The target is a DUF3992 domain-containing protein from Bacillales. Its site is a surface of strands and adjoining loops, with aromatic, aliphatic and acidic side chains. The binder is a 73-residue miniprotein that meets this surface with two helices.

Target sequence: MTCKNFNHSCPDRPQEETLTFSNCTPVSGSNPPTSLNTILHVDDEITAVVAFSLENTGDNDIHLTVTFSDGDPAFTNTVEVGSSLAGVFANVREITIHSDGSPITGIFKYQITYTFDV

Starting binder sequence: MSSEPDLDEDFDDKLLEKLERILEKMEKRAEEVRKEGEEENDDIYENYLRNLEQMADALKEFIEKYRRRRRRR

A model of the two together, with the target as the first chain:
Amino acid sequence: MTCKNFNHSCPDRPQEETLTFSNCTPVSGSNPPTSLNTILHVDDEITAVVAFSLENTGDNDIHLTVTFSDGDPAFTNTVEVGSSLAGVFANVREITIHSDGSPITGIFKYQITYTFDV
Amino acid sequence: MSSEPDLDEDFDDKLLEKLERILEKMEKRAEEVRKEGEEENDDIYENYLRNLEQMADALKEFIEKYRRRRRRR
């Protein structure tokens, strides 16, 4: 499977440049599992749109938080055992996971689009 | 008329400079996270390190492709 971005082949003089890529990665929460665990972080000089899913493959609920670069309130949600959460968010700064005290395990899939201003 | 290509090259140079600076920050941050993870023996840093490395690799590939495209112009 290729996730290559077609945008790179077209414009000679773009008003902005974009980079899109995808990945799929296992994620976990260690001991202590209540610690916030960063699964995606965006540099402060980047504007990013993130489409993602988090599948809970473990035995305990996963608490997911998305923070934003524009100061909007964080998005929070609980991914119950055997469930998945999917969404598309603009202006993402960071995505973290944590638990209520038990180990967590999941599969995190994402597509991110970076936008660079010149 | 000849000034139009010069402006495009200025934008391209500024973009590449910004991308290389961002890449350097990502690589430095990944090194810091790796050292912290070794000291803690904790997998909390593994997710973060993996993400930083994935995103840095994608950015490196983009920069290389962008430089190659400029040479063909």

All structures and outcomes here are computational predictions, assessed at the interface, and none is measured. Each mutant is compared with the parent, meaning the best design so far.

With Y48E and Q54V, predicted affinity increases over the starting binder. Val54 gives up the glutamine's hydrogen bond to target Tyr110 but adds packing against target Phe21, a plausible partner for a small nonpolar side chain. Glu48 stays against target Thr38, without the tyrosine's backbone hydrogen bond there or its contact with target His41. Binder Arg29 now reaches target His41 and Glu94. Neither edit can be credited alone, and both are carried forward.

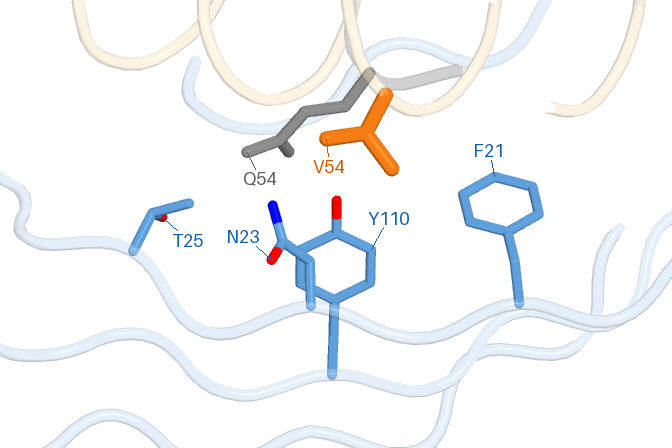
Q54V beside target Phe21, Asn23 and Tyr110, with the old side chain gray, the new one orange and target residues blue. Each close-up shows one of several predicted models, with close polar atoms joined by dashes; the description keeps to bonds found in a majority of the models.

L19Q with I22F makes the modelled interaction much weaker. Gln19 still touches target Phe116, but sets a polar amide against the ring. Phe22 gains target Tyr114 while leaving target Asp43 and Glu45. Added polarity, added bulk or both may disturb the fit of the first helix.

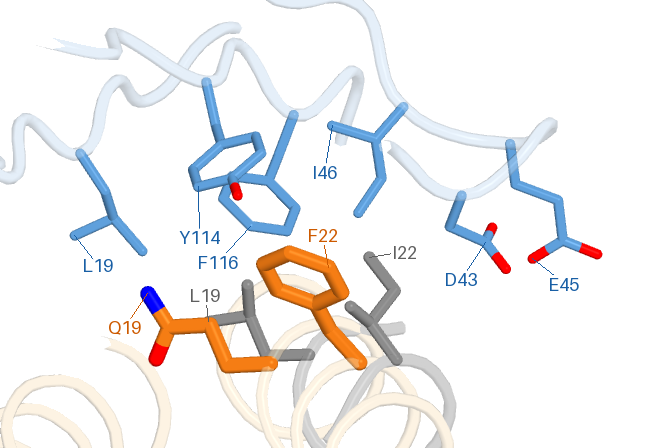
I22F and L19Q near target Asp43, Glu45, Ile46, Tyr114 and Phe116.

Pairing E4I with I22F is predicted to be harmful. Binder position 4 has no lasting target contact in either form, and Phe22 shifts as before. Binder Lys25 again loses its salt bridge to target Asp44, which suggests that the ring fits less well than isoleucine.

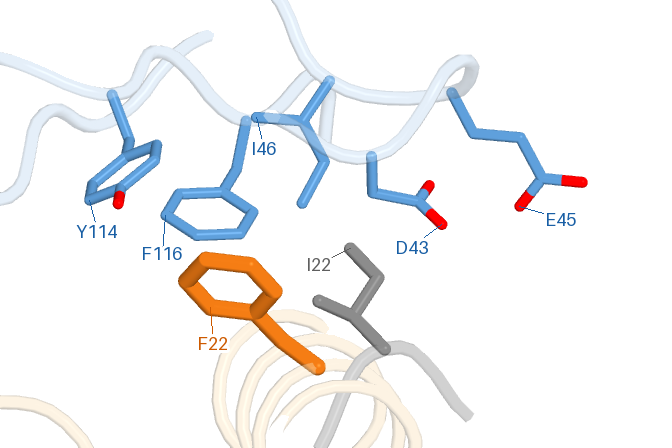
I22F among target Asp43, Glu45, Ile46, Tyr114 and Phe116.

The mutant carrying K25R and I44F is more likely to bind, by the model, and becomes the parent. Arg25 keeps salt bridges to target Asp43 and Glu45, drops the one to Asp44, and adds packing along Glu45. Where Ile44 touches target Asn37, Phe44 spreads over target Ser28, Gly29 and Leu36, and binder Glu36 and Asp42 also reach Leu36. A broad ring may suit the open surface around a glycine, though the two edits are not separated.

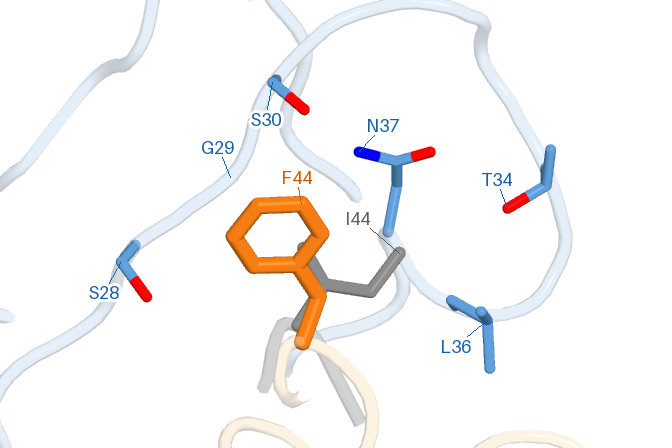
I44F beside target Ser28, Gly29, Leu36 and Asn37.

R25M and L59P together are predicted to be very harmful, and the binder can no longer be placed reliably on the target. Methionine cannot form the salt bridges of Arg25. Proline replaces a leucine that rests on target Phe116 and, lacking a backbone amide hydrogen, probably disrupts the second helix.

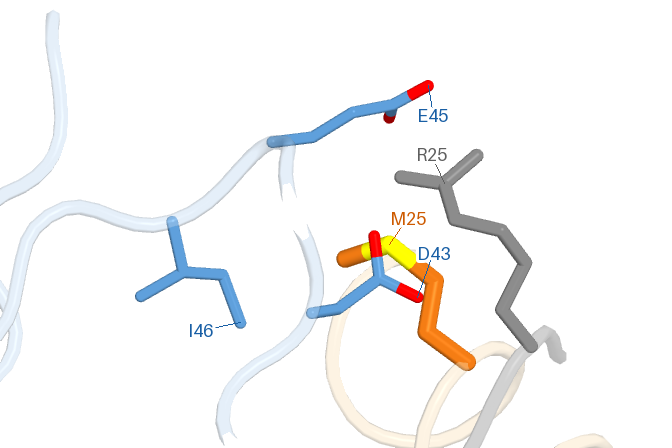
R25M near target Asp43, Glu45 and Ile46.

Predicted affinity decreases with F44S and Y45I. Ser44 only grazes target Ser28, Gly29 and Asn37, and Ile45 loses the tyrosine's contact with target Leu36. The smaller side chains seem unable to cover this loop.

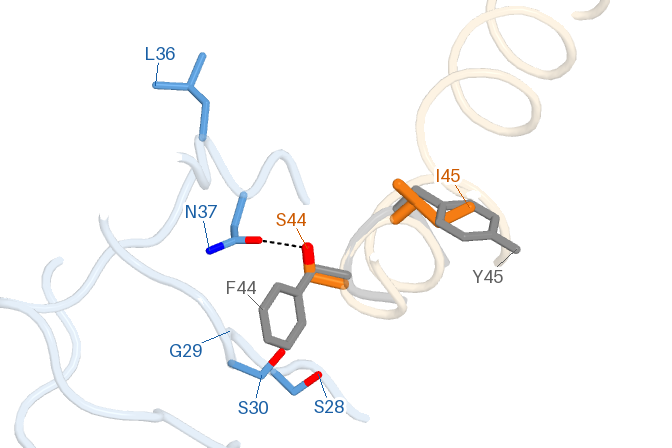
F44S and Y45I beside target Ser28, Gly29, Leu36 and Asn37.

M26K plus R29K leaves the design much less likely to bind, by the model. Lys26 exchanges methionine's packing on target Tyr114 for a hydrogen bond to the target His41 backbone and a salt bridge to target Asp43. Lys29 loses the arginine's hold on target His41 and Glu94. The new polar bonds may not repay these losses and the cost of partly burying a charge.

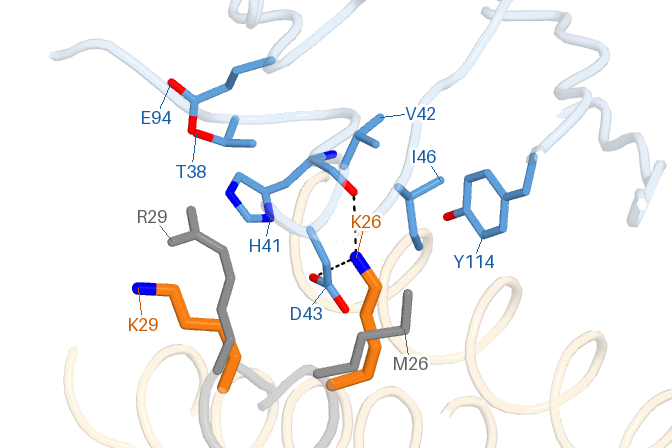
M26K and R29K near target His41, Asp43, Glu94 and Tyr114.

Under I22V and F62Y, the modelled interaction gets weaker. Val22, a carbon shorter than isoleucine, keeps target Asp43 and Ile46 but misses Glu45 and Phe116. Tyr62 gains a hydrogen bond to target Glu17 but also leaves Phe116. Thinner packing around that target ring is a likely cause.

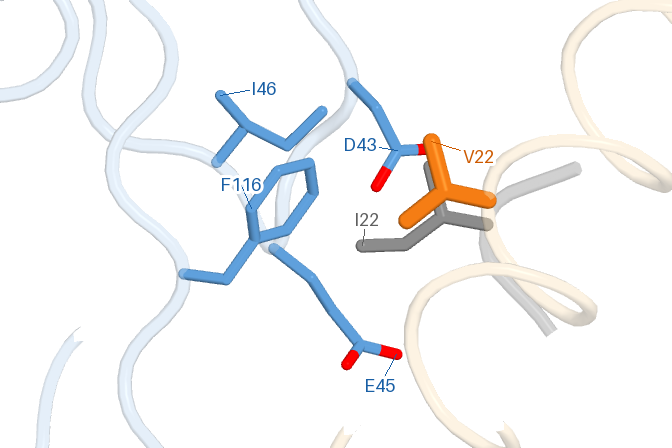
I22V among target Asp43, Glu45, Ile46 and Phe116.

L15A and R25Q sharply decrease predicted affinity. Leu15 spans target Glu17, Phe116 and Val118, whereas alanine reaches only Val118. Gln25 hydrogen-bonds to target Glu45 but, being neutral, forms no salt bridge with it or with target Asp43. Lost packing and lost charge pairing may both contribute.

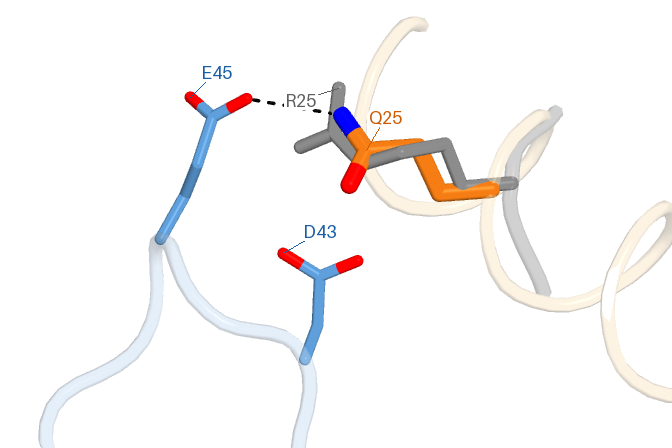
R25Q beside target Asp43 and Glu45.

Combining R29Y with E48P is predicted to be strongly harmful. Tyr29 remains against target His41 without the salt bridge to target Glu94. Pro48 still touches target Thr38, but loses the backbone hydrogen bond to it and the contact with target Ile39. Proline may also distort the helix.

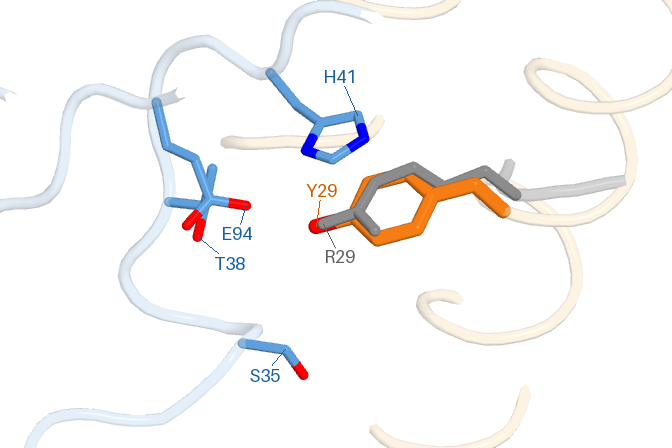
R29Y near target Thr38, His41 and Glu94.

For K14I with Y45L, the modelled interaction is far weaker. Ile14 touches target Val118 just as lysine does, while Leu45 leaves target Leu36 and only brushes Asn37. Binder Lys18 loses its salt bridge to target Asp117, and binder Glu36 its hydrogen bond to target Ser35, so both ends of the interface appear to loosen.

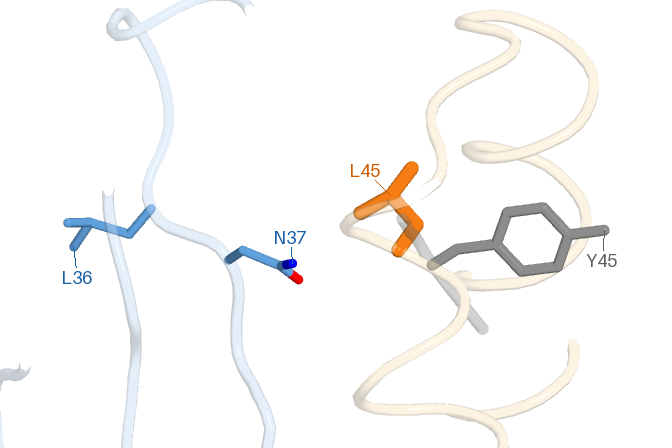
Y45L beside target Leu36 and Asn37.

F11Y and Y66I are predicted to be harmless but bring no gain, so the parent stays. Tyr11 trades some of phenylalanine's packing for hydrogen bonds to target Glu17 and the target Pro14 backbone. Ile66 loses the tyrosine's bond to Glu17, which binder Arg69 now engages through a salt bridge. Gains and losses seem to cancel.

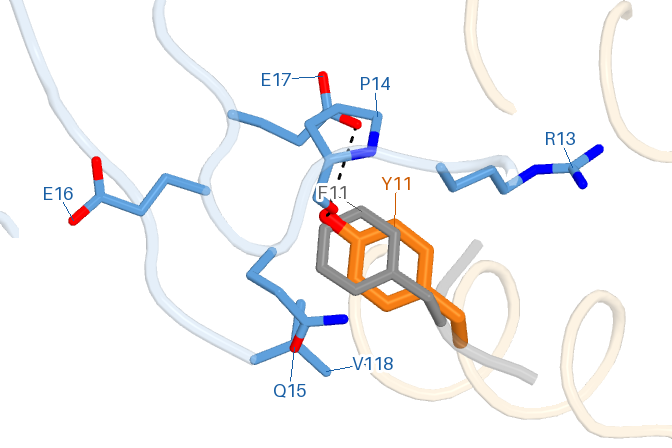
F11Y among target Arg13, Pro14, Glu17 and Val118.

By the model, the N47Y and E48Q mutant is less likely to bind. Tyr47 adds packing on target Pro26 and Ser28 and a further hydrogen bond to Ser28. However, both edited positions leave target Ile39, Gln48 lacks the backbone bond to target Thr38, and binder Arg50 loses its bond to the Pro26 backbone. The larger ring may gain its contacts at its neighbours' expense.

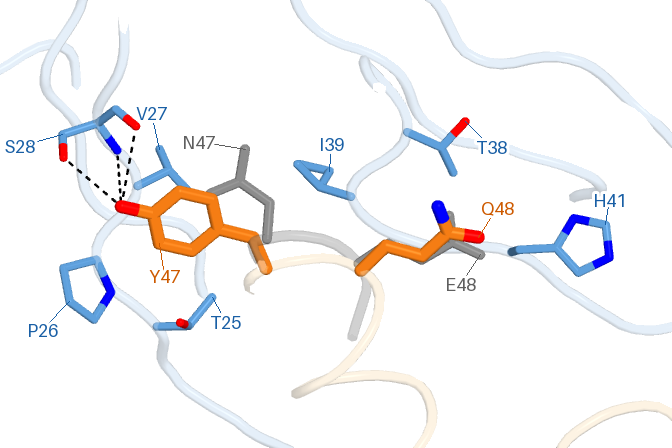
N47Y and E48Q near target Pro26, Val27, Ser28, Thr38 and Ile39.

With D8E and F62Y, predicted affinity decreases greatly. Glu8 keeps the aspartate's charge but not its salt bridge to target Arg13, suggesting that side-chain length matters. Tyr62 stays on target Leu19 and again leaves target Phe116. These local changes do not clearly explain so large an effect.

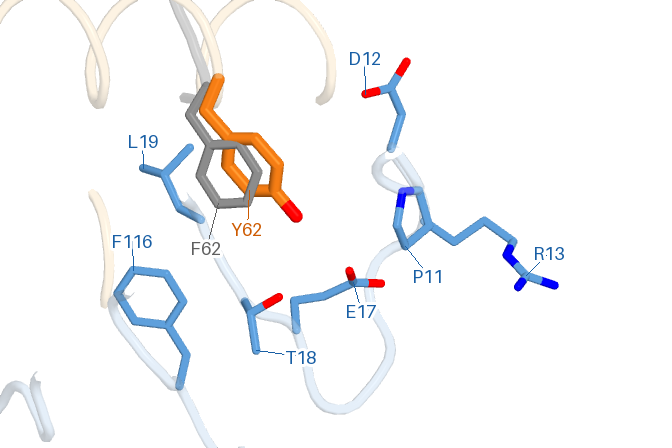
F62Y near target Glu17, Leu19 and Phe116.

R29N together with F44T weakens the modelled interaction. Asn29 scarcely reaches target His41 and loses target Glu94, while Thr44 touches target Asn37 in place of Ser28, Gly29 and Leu36. Both replacements are probably too short for the surfaces that the parent covers.

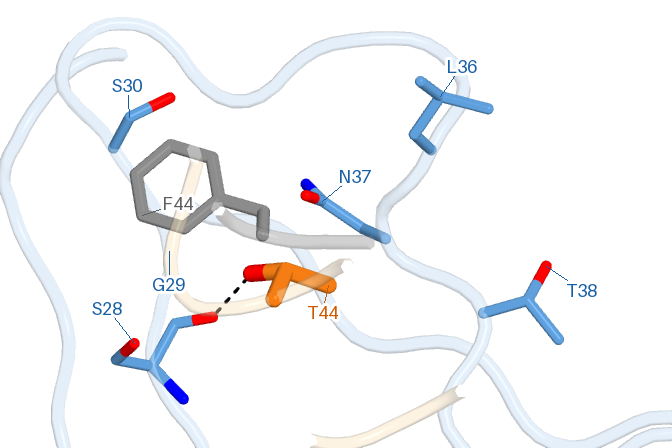
F44T beside target Ser28, Gly29, Leu36 and Asn37.

The edits D8E and A58S are predicted to be harmful. Glu8 again fails to pair with target Arg13, making only a glancing contact. Ser58 sits on target Phe21 as alanine does, but its hydroxyl may be poorly suited to that nonpolar face.

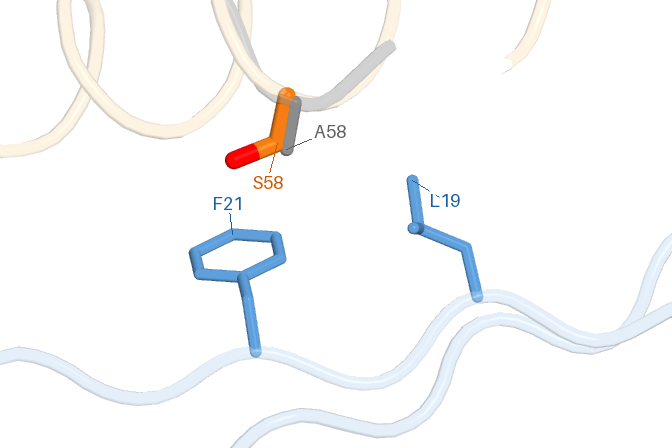
A58S beside target Leu19 and Phe21.

F44Q and N51H make binding far less likely, by the model. Gln44 touches target Leu36 and bonds to its backbone, but leaves target Ser28 and Gly29. His51 retains target Tyr110, adds Leu40, and bonds to the target backbone at His41 instead of Ile39. Binder Met26 also loses target Tyr114. The new hydrogen bonds apparently do not make up for the lost packing.

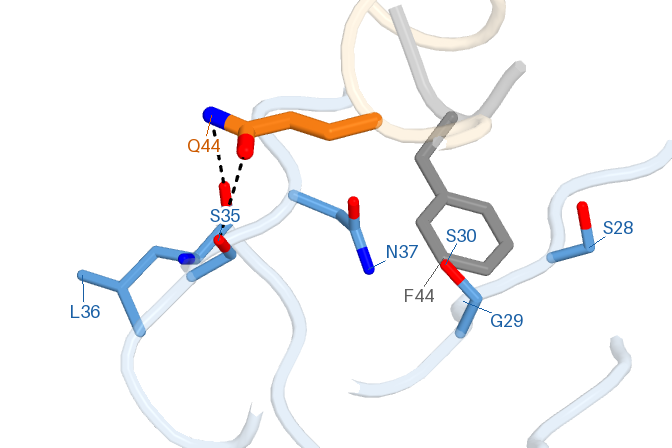
F44Q near target Ser28, Gly29 and Leu36.

With N51V and M55Q, the modelled interaction gets stronger, and both edits are kept. Val51 gives up the asparagine's hydrogen bonds to target Ile39 and Tyr110 and lies against target Phe108 and Tyr110. Gln55 preserves methionine's packing on target Phe21 and Tyr114, exchanges Leu40 for Ile112, and hydrogen-bonds to Tyr114 and the target His41 backbone. Valine plausibly suits the aromatic patch, and the amide finds partners that could offset its burial, but their separate contributions are unknown.

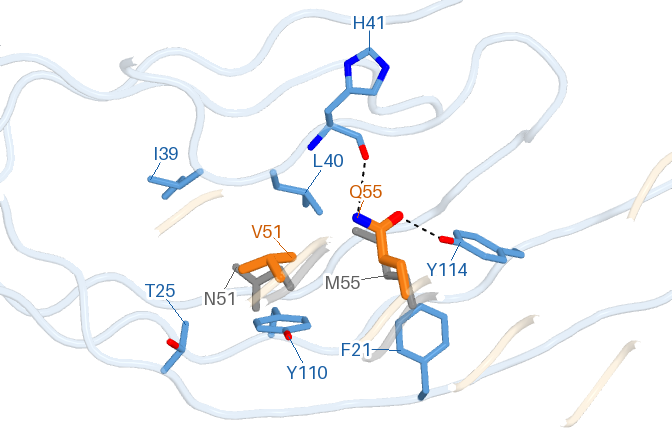
M55Q and N51V among target Phe21, Ile39, His41, Tyr110 and Tyr114.

This mutant is the best design overall. It carries K25R, I44F, Y48E, N51V, Q54V and M55Q, its interface is confidently modelled, and its predicted affinity is far above that of the starting binder.

Final binder sequence: MSSEPDLDEDFDDKLLEKLERILERMEKRAEEVRKEGEEENDDFYENELRVLEVQADALKEFIEKYRRRRRRR

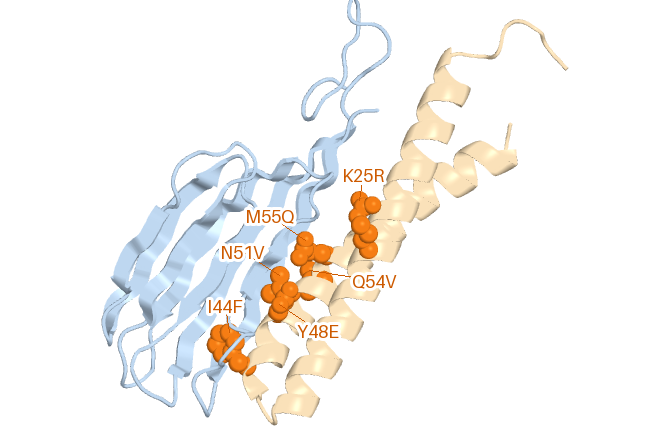
The whole final complex, with the target pale blue, the binder pale orange and side chains that differ from the start as orange spheres.

Against this target, the predictions favor close nonpolar packing bordered by matched charges, though paired edits leave each position's role an inference. On the binder's first helix, Leu15, Leu19 and Ile22 surround target Phe116, and Met26 covers target Tyr114. Binder Lys18, Arg21, Arg25 and Arg29 supply long, positive side chains for target Asp117, Glu45, Asp43 and Glu94, while the short binder Asp8 pairs with target Arg13. On the second helix, the predictions favor a broad aromatic ring at 44, tyrosine retained at 45, compact nonpolar residues at 51, 54 and 58 over target Phe21, Phe108 and Tyr110, a glutamine that both packs and hydrogen-bonds at 55, and phenylalanine at 62. They disfavor binders with proline in the second helix, a larger or smaller residue at 22, neutral residues at 25 or 29, or polar residues at 44. An extra hydrogen bond does not by itself raise predicted affinity, and seems most useful where the surrounding packing survives.